Client: What are we starting from, and how does it sit?

The target, a primase C-terminal 2 domain-containing protein from an Anaerolineales bacterium, or possibly one domain of it: MGKVPVTKRYYEPIPGETHKAWLAFCTYRDMGHSRSLDKAWQKVTGKNGRHARHWARWSSQNHWVSRCQAYDNAVMKEARRIVQKERAEKYADRFGPYLW

The starting design, a 91-residue minibinder: HISLHELFLLAVRVENDPEVRRRHPDFIRDLASAVSALWDSIPDDEPPDEGDEPLPPEVRRQFEAIAEALAEMVESGESFPEEFLEFLRSQ

Co-folded model of the target and the binder:
């Protein structure tokens, strides 16, 4: 917590982020490539229309865009790690039967 | 045990699943109502809660009904995130 830059805290609240602001961020973050303040607001409230103005202030004050960039980068990095692991296991599986 | 934050986020994830939305619009409507009620129950000025908080009684009843509907759908062959199933059953 203390060593991670605020803009990279995508799994934790940051200083000044209220309970609702944090939940709104998480909803926005989890939308992936289709992110919008309006759509996140709609998902939370169940209403049609435009987000309440304080959502834009939350996004600016709590660094939503940069935290989402860090989140997306981490997700991509993990996906690559899984692919590399599967390749390594495929190689091991190819030769594993001959060692038993 | 998961926190109220985790319940909210899992519920929103299920609410927005394209397959569940297409196949079970009535369940999604009820889940959206429960999520909205949970959102409205959270004080605007309170910092994020680190521990488990009991759900307000009316919100708890809504999520209990969601859990019952979910169990019926799982018995009919639907799949859902295991964390969501486990949490709803523990409430």
């Amino acid at each position: 917590m203390g060593k991670v830059p605020v803009t990279k805290r995508y799994y934790e609240p940051i200083p000044g982020e209220t309970h609702k602001a944090w939940l709104a961020f998480c909803t926005y973050r989890d939308m992936g490539h289709s992110r919008s303040l309006d759509k996140a607001w709609q998902k939370v409230t169940g209403k049609n229309g435009r987000h309440a103005r304080h959502w834009a202030r939350w996004s600016s004050q709590n660094h939503w865009v940069s935290r989402c960039q860090a989140y997306d980068n981490a997700v991509m990095k993990e996906a690559r790690r899984i692919v590399q692991k599967e390749r390594a296991e495929k190689y091991a599986d190819r030769f594993g039967p001959y060692l038993w | 045990h998961i926190s109220l934050h985790e319940l909210f986020l899992l519920a929103v994830r299920v609410e927005n699943d394209p397959e569940v939305r297409r196949r079970h619009p009535d369940f999604i409507r009820d889940l959206a109502s429960a999520v909205s009620a949970l959102w409205d129950s959270i004080p605007d000025d309170e910092p994020p809660d680190e521990g488990d908080e009991p759900l307000p009684p009316e919100v708890r009843r809504q999520f209990e009904a969601i859990a019952e509907a979910l169990a019926e759908m799982v018995e009919s062959g639907e799949s859902f995130p295991e964390e969501f199933l486990e949490f709803l059953r523990s409430q």

Consultant: All structures and binding effects here are computed, not measured. The binder's first helix lays His5, Phe8, Leu9 and Asn16 across a mostly helical face of the target that includes His19, Leu23, Cys26 and Lys43. Its third helix presents Trp39, and the following loop runs past target Lys20 and His19. This design is our first incumbent, the best so far, against which a mutant is compared.

Client: What happens with Trp39Phe and Glu64Ala?

Consultant: Predicted binding is sharply reduced. Trp39 nestles against target Lys20, Val44, Trp55 and Trp58, with a backbone hydrogen bond to Lys20, while Glu64 in helix 4 has no lasting contact. The mutant cannot be placed reliably. Phenylalanine may be too small for that patch, though the replacements are not separated.

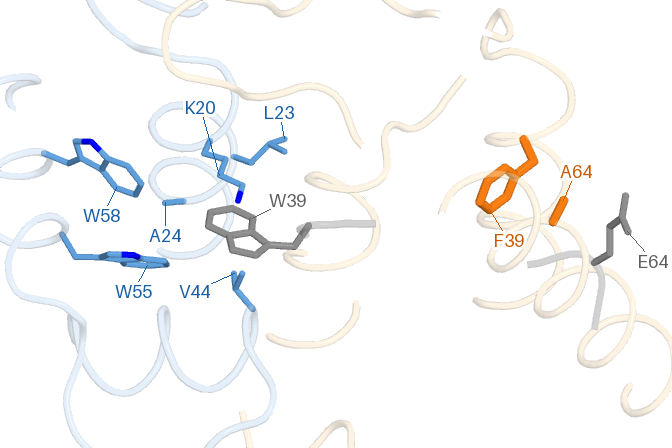
Trp39Phe and Glu64Ala overlaid on the earlier pose near target Lys20, Val44, Trp55 and Trp58, with old side chains gray, new ones orange and target residues blue. Throughout, dashed lines are the polar contacts of just the one model drawn; the text goes by what most predictions agree on, which may be fewer bonds.

Client: And Val35Ala with Asp40Glu?

Consultant: That ranks worse. Both sit in helix 3, where Val35 grazes target Val44 and Asp40 grazes target Lys20. Alanine offers less nonpolar surface and glutamate extends the charge, but the mutant's position is too uncertain to show which matters.

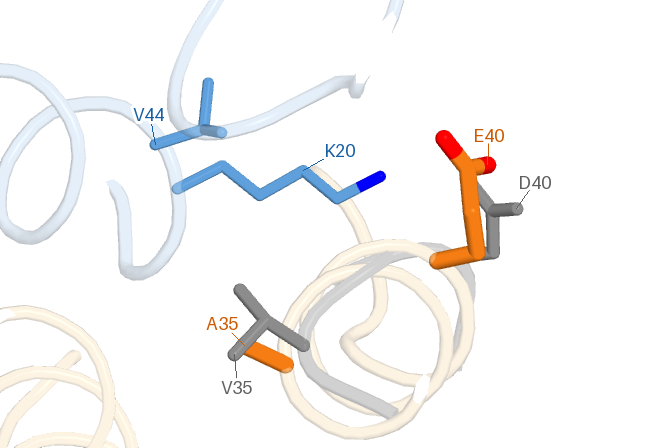
Asp40Glu and Val35Ala beside target Lys20 and Val44.

Client: How does Ile42Glu fare?

Consultant: It is predicted to be severely damaging. In the loop, Ile42 rests on target His19 and Lys20 and hydrogen-bonds to Lys20 through the backbone. No dependable arrangement emerges with glutamate. An acid near lysine sounds attractive, but this spot probably needs nonpolar contact with the lysine's carbon chain.

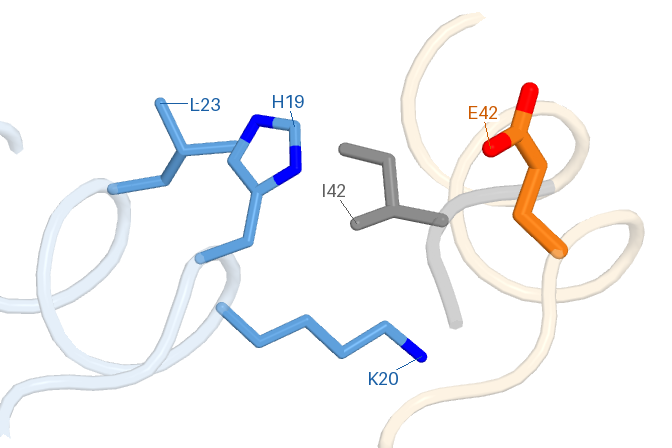
Ile42Glu overlaid on the earlier pose, with target His19, Lys20 and Leu23.

Client: What about Phe8Met plus Trp39Leu?

Consultant: Computed binding goes down steeply. Phe8 covers target Leu23 and Val44, and Trp39 shares that valine. Both replacements stay hydrophobic but give up flat aromatic surfaces, and the docking becomes uncertain. Hydrophobicity alone seems insufficient at one or both positions.

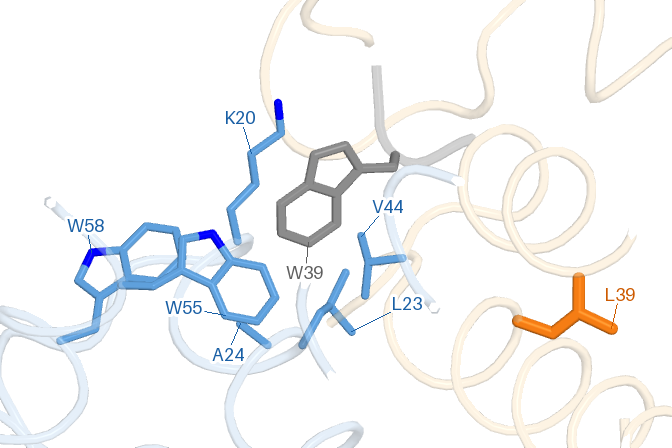
Trp39Leu overlaid on the earlier pose among target Lys20, Val44, Trp55 and Trp58.

Client: Suppose we take Phe8Trp and Asp40Ser.

Consultant: The mutant ranks worse, and its contacts cannot be trusted. Tryptophan might crowd the space phenylalanine occupies by target Leu23 and Val44, while serine removes a negative charge near target Lys20. Either could contribute.

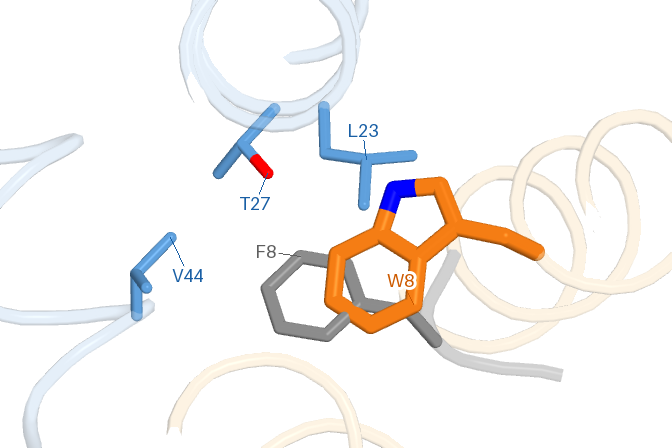
Phe8Trp with target Leu23, Thr27 and Val44.

Client: His5Met together with Trp39Asp?

Consultant: Predicted binding is greatly reduced, with no clear placement. His5 hydrogen-bonds to target His19 and leans on Trp22 and Leu23 there; methionine is poorly suited to that bond. Aspartate puts a small charged group where tryptophan met a largely nonpolar patch, which is plausibly costly.

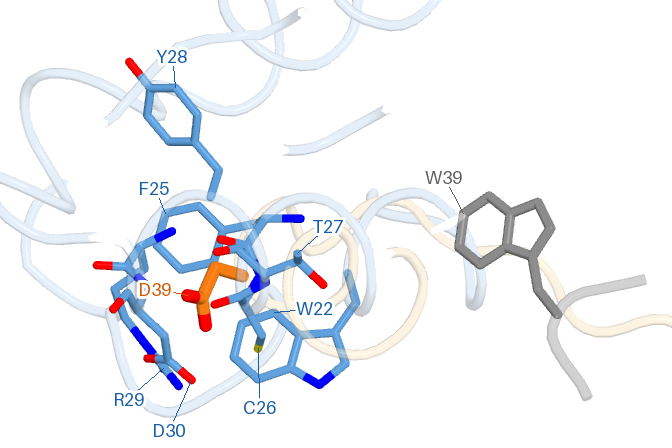
Trp39Asp overlaid on the earlier pose, with target Trp22 and Phe25 through Asp30.

Client: Where do Leu9Phe and Ser36Gln land?

Consultant: They rank far worse. Leu9 in helix 1 meets target Cys26, and Ser36 in helix 3 skims target Val44 and Thr45. Both side chains grow, so crowding is possible, but there is no trustworthy model of the complex to confirm it.

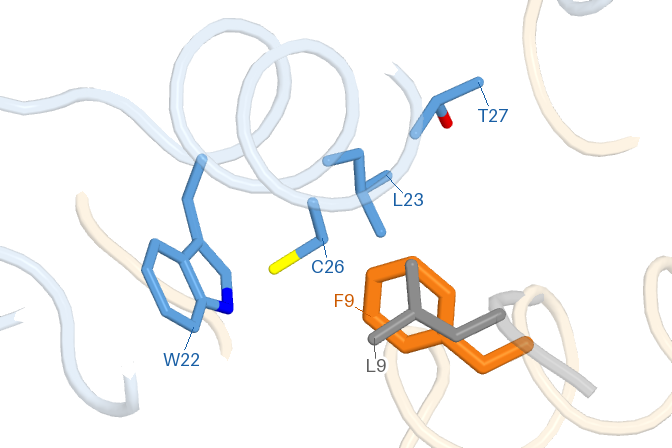
Leu9Phe near target Trp22, Leu23, Cys26 and Thr27.

Client: And Phe8Tyr by itself?

Consultant: It is predicted to be damaging, and the binder's position becomes doubtful. The only addition is a hydroxyl on the ring that lies against target Leu23 and Val44. Alongside the methionine and tryptophan mutants, this suggests the spot suits phenylalanine's particular size and nonpolar character.

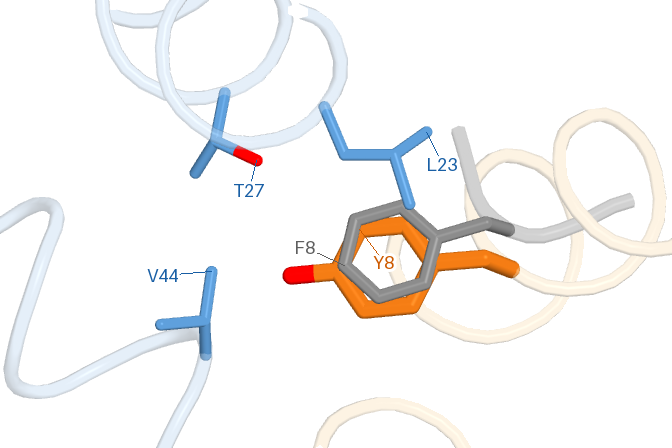
Phe8Tyr facing target Leu23, Thr27 and Val44.

Client: What comes of Pro48Ala with Glu64Ala?

Consultant: Computed binding goes down a long way, leaving no credible docking. Pro48 in the loop sits against target Pro13, Thr18 and His19. Alanine could sacrifice both that fit and proline's stiffening of the loop. Glu64 has no regular target contact, but its share is unknown.

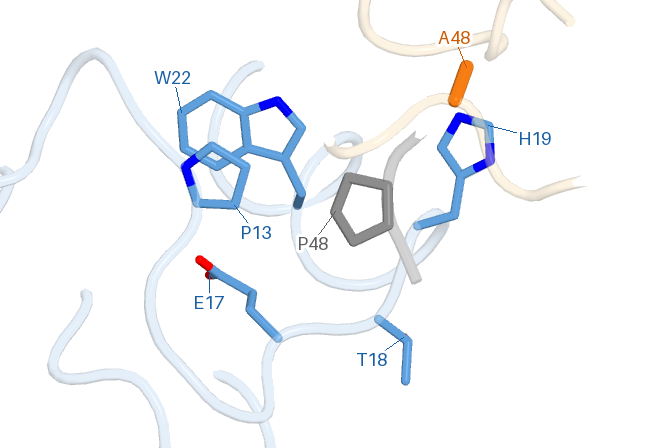
Pro48Ala overlaid on the earlier pose near target Pro13, Glu17, Thr18 and His19.

Client: How about Asp44Gly and Glu46Asp?

Consultant: Predicted binding is reduced. In the binder's loop, Asp44 forms a salt bridge with target Lys20, and Glu46 bonds backbone to backbone with target His19. Glycine cannot make the bridge and may loosen the loop, while aspartate shortens the side chain at 46. The new contacts are unresolved.

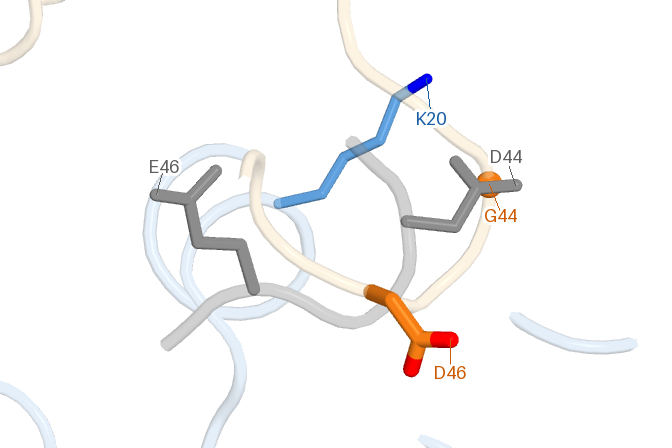
Asp44Gly and Glu46Asp with target Lys20.

Client: What do Val35Ile and Glu46Leu do?

Consultant: Predicted binding is greatly improved, and this mutant becomes the incumbent. Ile35 settles against target Val44, which valine only brushed. Leu46 keeps the backbone bond to target His19 and also lies against that residue. Binder Leu4 now touches His19 and Pro47 gains a backbone hydrogen bond to it, although Ile42 loses its contact there. Added nonpolar contact probably helps, but neither replacement can claim the gain alone.

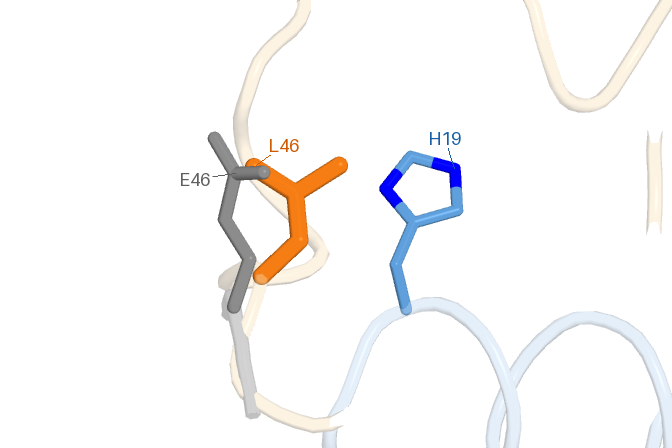
Glu46Leu beside target His19.

Client: On that background, His5Ser and Phe63Gly?

Consultant: The pair is predicted to be advantageous, and both carry forward. In the incumbent, His5 only lightly touches target His19, Trp22 and Leu23. The smaller serine hydrogen-bonds to His19, and binder Ile42 regains its contact with that histidine. Position 63 in helix 4 has no persistent contact before or after. The serine's bond is a plausible cause, though it is not isolated.

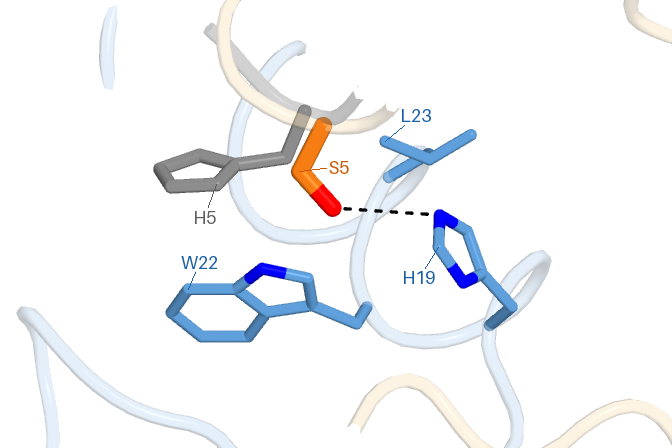
His5Ser with target His19, Trp22 and Leu23.

Client: What is the verdict on Asp44Trp?

Consultant: It ranks much worse, with no convincing bound arrangement. A bulky neutral ring replaces the acid that pairs with target Lys20. Since the mutant with glycine here also fell back, losing the salt bridge is a reasonable common explanation.

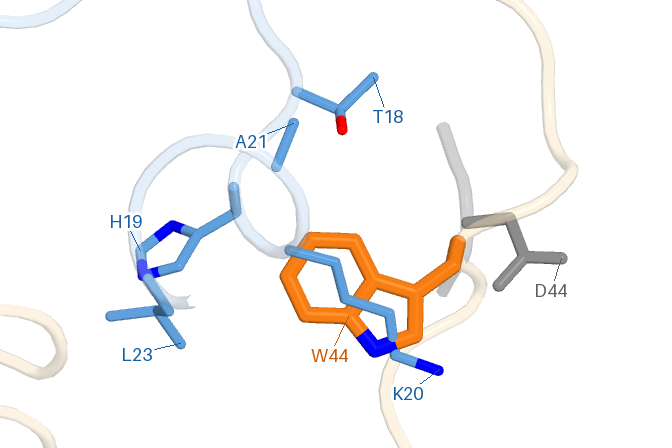
Asp44Trp overlaid on the earlier pose near target Thr18, His19, Lys20 and Ala21.

Client: And Ile35Tyr with Asp40Ser?

Consultant: Computed binding goes down markedly. In this incumbent, Ile35 just reaches target Lys43 and Val44, and Asp40 skims target Lys20. Tyrosine may be too large, or the lost charge may matter, as every mutant altering Asp40 so far has fallen back. The modelled complex is too uncertain to decide.

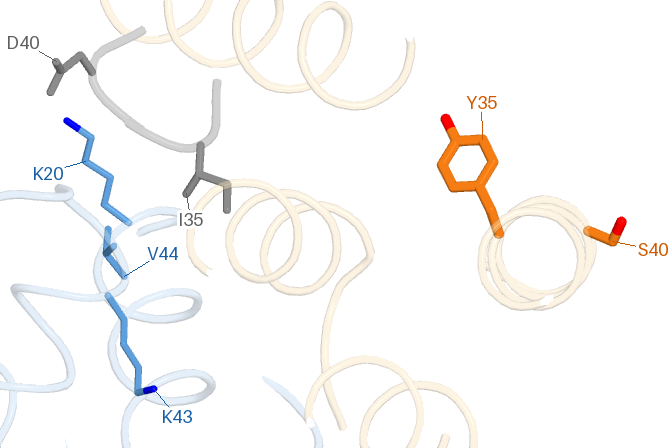
Ile35Tyr and Asp40Ser overlaid on the earlier pose, with target Lys20, Lys43 and Val44.

Client: How does Leu46Pro compare?

Consultant: It is predicted to be highly damaging. Proline touches target Thr18, but both the backbone bond and the side-chain contact with target His19 disappear. Binder Leu4 also leaves His19, and Pro48 leaves target Pro13 and Thr18. New contacts arise, from binder Asp44 to target Lys20, Leu55 to target His19, and Asp45 in a salt bridge with target Arg57, yet they do not compensate. Proline lacks an amide hydrogen and restricts the backbone, which probably reroutes the loop.

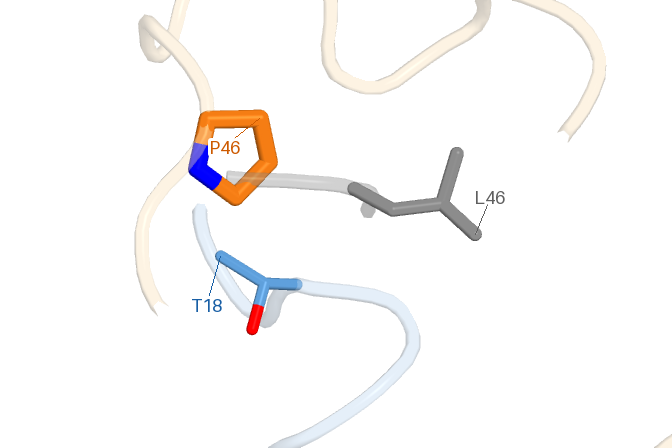
Leu46Pro near target Thr18, with the old binder overlaid on the new pose.

Client: What of Ser36Gln and Pro47Gln?

Consultant: Predicted binding is heavily reduced, and the placement is unreliable. Ser36 now hydrogen-bonds to the backbone of target Thr45, and Pro47 makes a backbone bond to target His19. Glutamine may be too long at 36, consistent with its earlier appearance, or too flexible at 47.

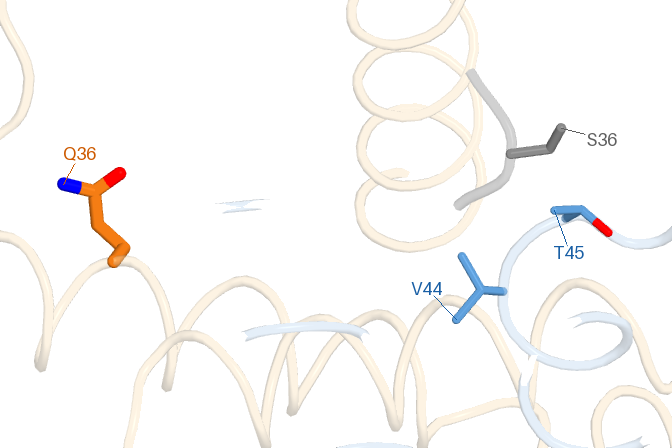
Ser36Gln overlaid on the earlier pose beside target Val44 and Thr45.

Client: And Asn16Ser alone?

Consultant: Computed binding goes up, making this the incumbent. In helix 1, serine keeps asparagine's hydrogen bond to target Lys43 but no longer presses against it. Binder Glu15 gains a salt bridge to that lysine, and Ser36 closes on target Thr45. The shorter side chain may give Lys43 room to reach the acid. The gain comes despite binder Arg21 bringing a like charge near Lys43 and Ile42 slipping off target His19.

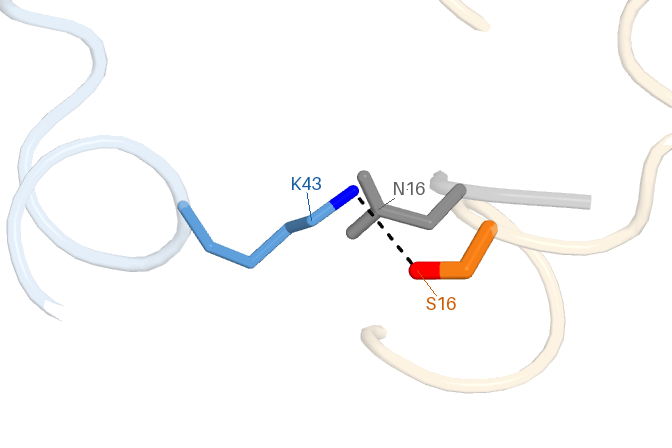
Asn16Ser with target Lys43.

Client: What happens with Trp39Phe and Phe84Tyr?

Consultant: The mutant ranks far worse and has no well-defined position. Phe84 in helix 5 makes no consistent target contact, whereas Trp39 still lies among target Lys20, Val44, Trp55 and Trp58. Every mutant lacking this tryptophan drops sharply, which implicates its broad ring, although each carries a second replacement.

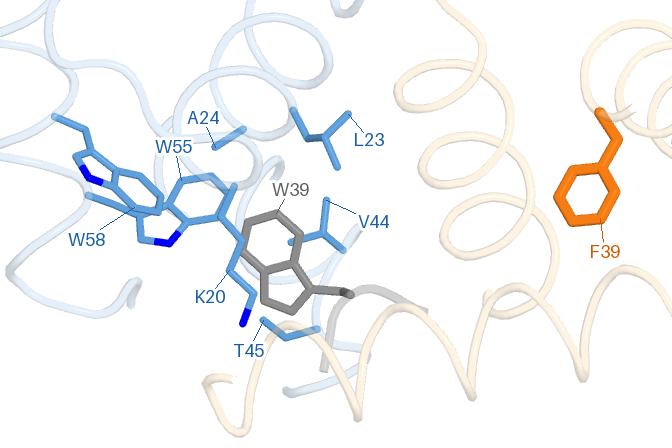
Trp39Phe overlaid on the earlier pose among target Lys20, Val44, Trp55 and Trp58.

Client: Which design comes out best overall?

Consultant: The one carrying His5Ser, Asn16Ser, Val35Ile, Glu46Leu and Phe63Gly. It ranks far better than the start, and its interface is predicted with confidence.

Its sequence: HISLSELFLLAVRVESDPEVRRRHPDFIRDLASAISALWDSIPDDLPPDEGDEPLPPEVRRQGEAIAEALAEMVESGESFPEEFLEFLRSQ

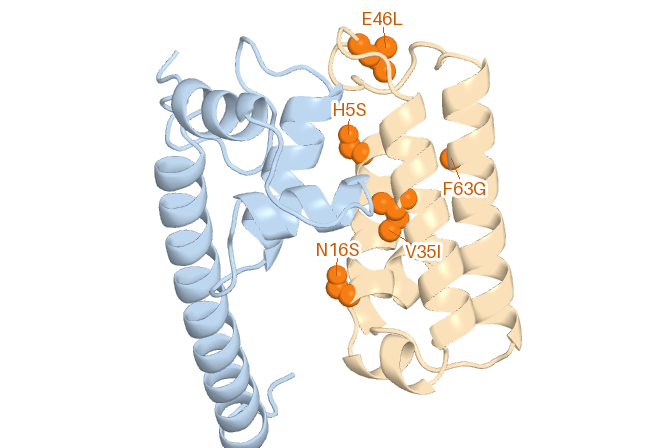
The whole final complex, with the target pale blue, the binder pale orange and side chains that differ from the start as orange spheres.

Client: So what does this target want from a binder?

Consultant: The predictions favor a closely fitted nonpolar center. That means tryptophan at 39 against target Lys20, Val44, Trp55 and Trp58, phenylalanine at 8 over target Leu23 and Val44, and leucine at 9 by target Cys26. A branched nonpolar residue suits 35, as isoleucine does 42.

Around that center, they favor small hydrogen-bonding side chains, with serines at 5, 16 and 36 addressing target His19, Lys43 and the Thr45 backbone. Acids at 15 and 44 pair with target Lys43 and Lys20. The loop does best hugging target His19, with leucine at 46 keeping its backbone bond and prolines at 47 and 48.

They disfavor charge at 42, tyrosine at 8, tryptophan at 44 and proline at 46, each seen alone. On the less direct evidence of paired replacements, avoid shrinking Trp39, enlarging positions 9 and 36, putting a large aromatic at 35, or removing the loop's prolines.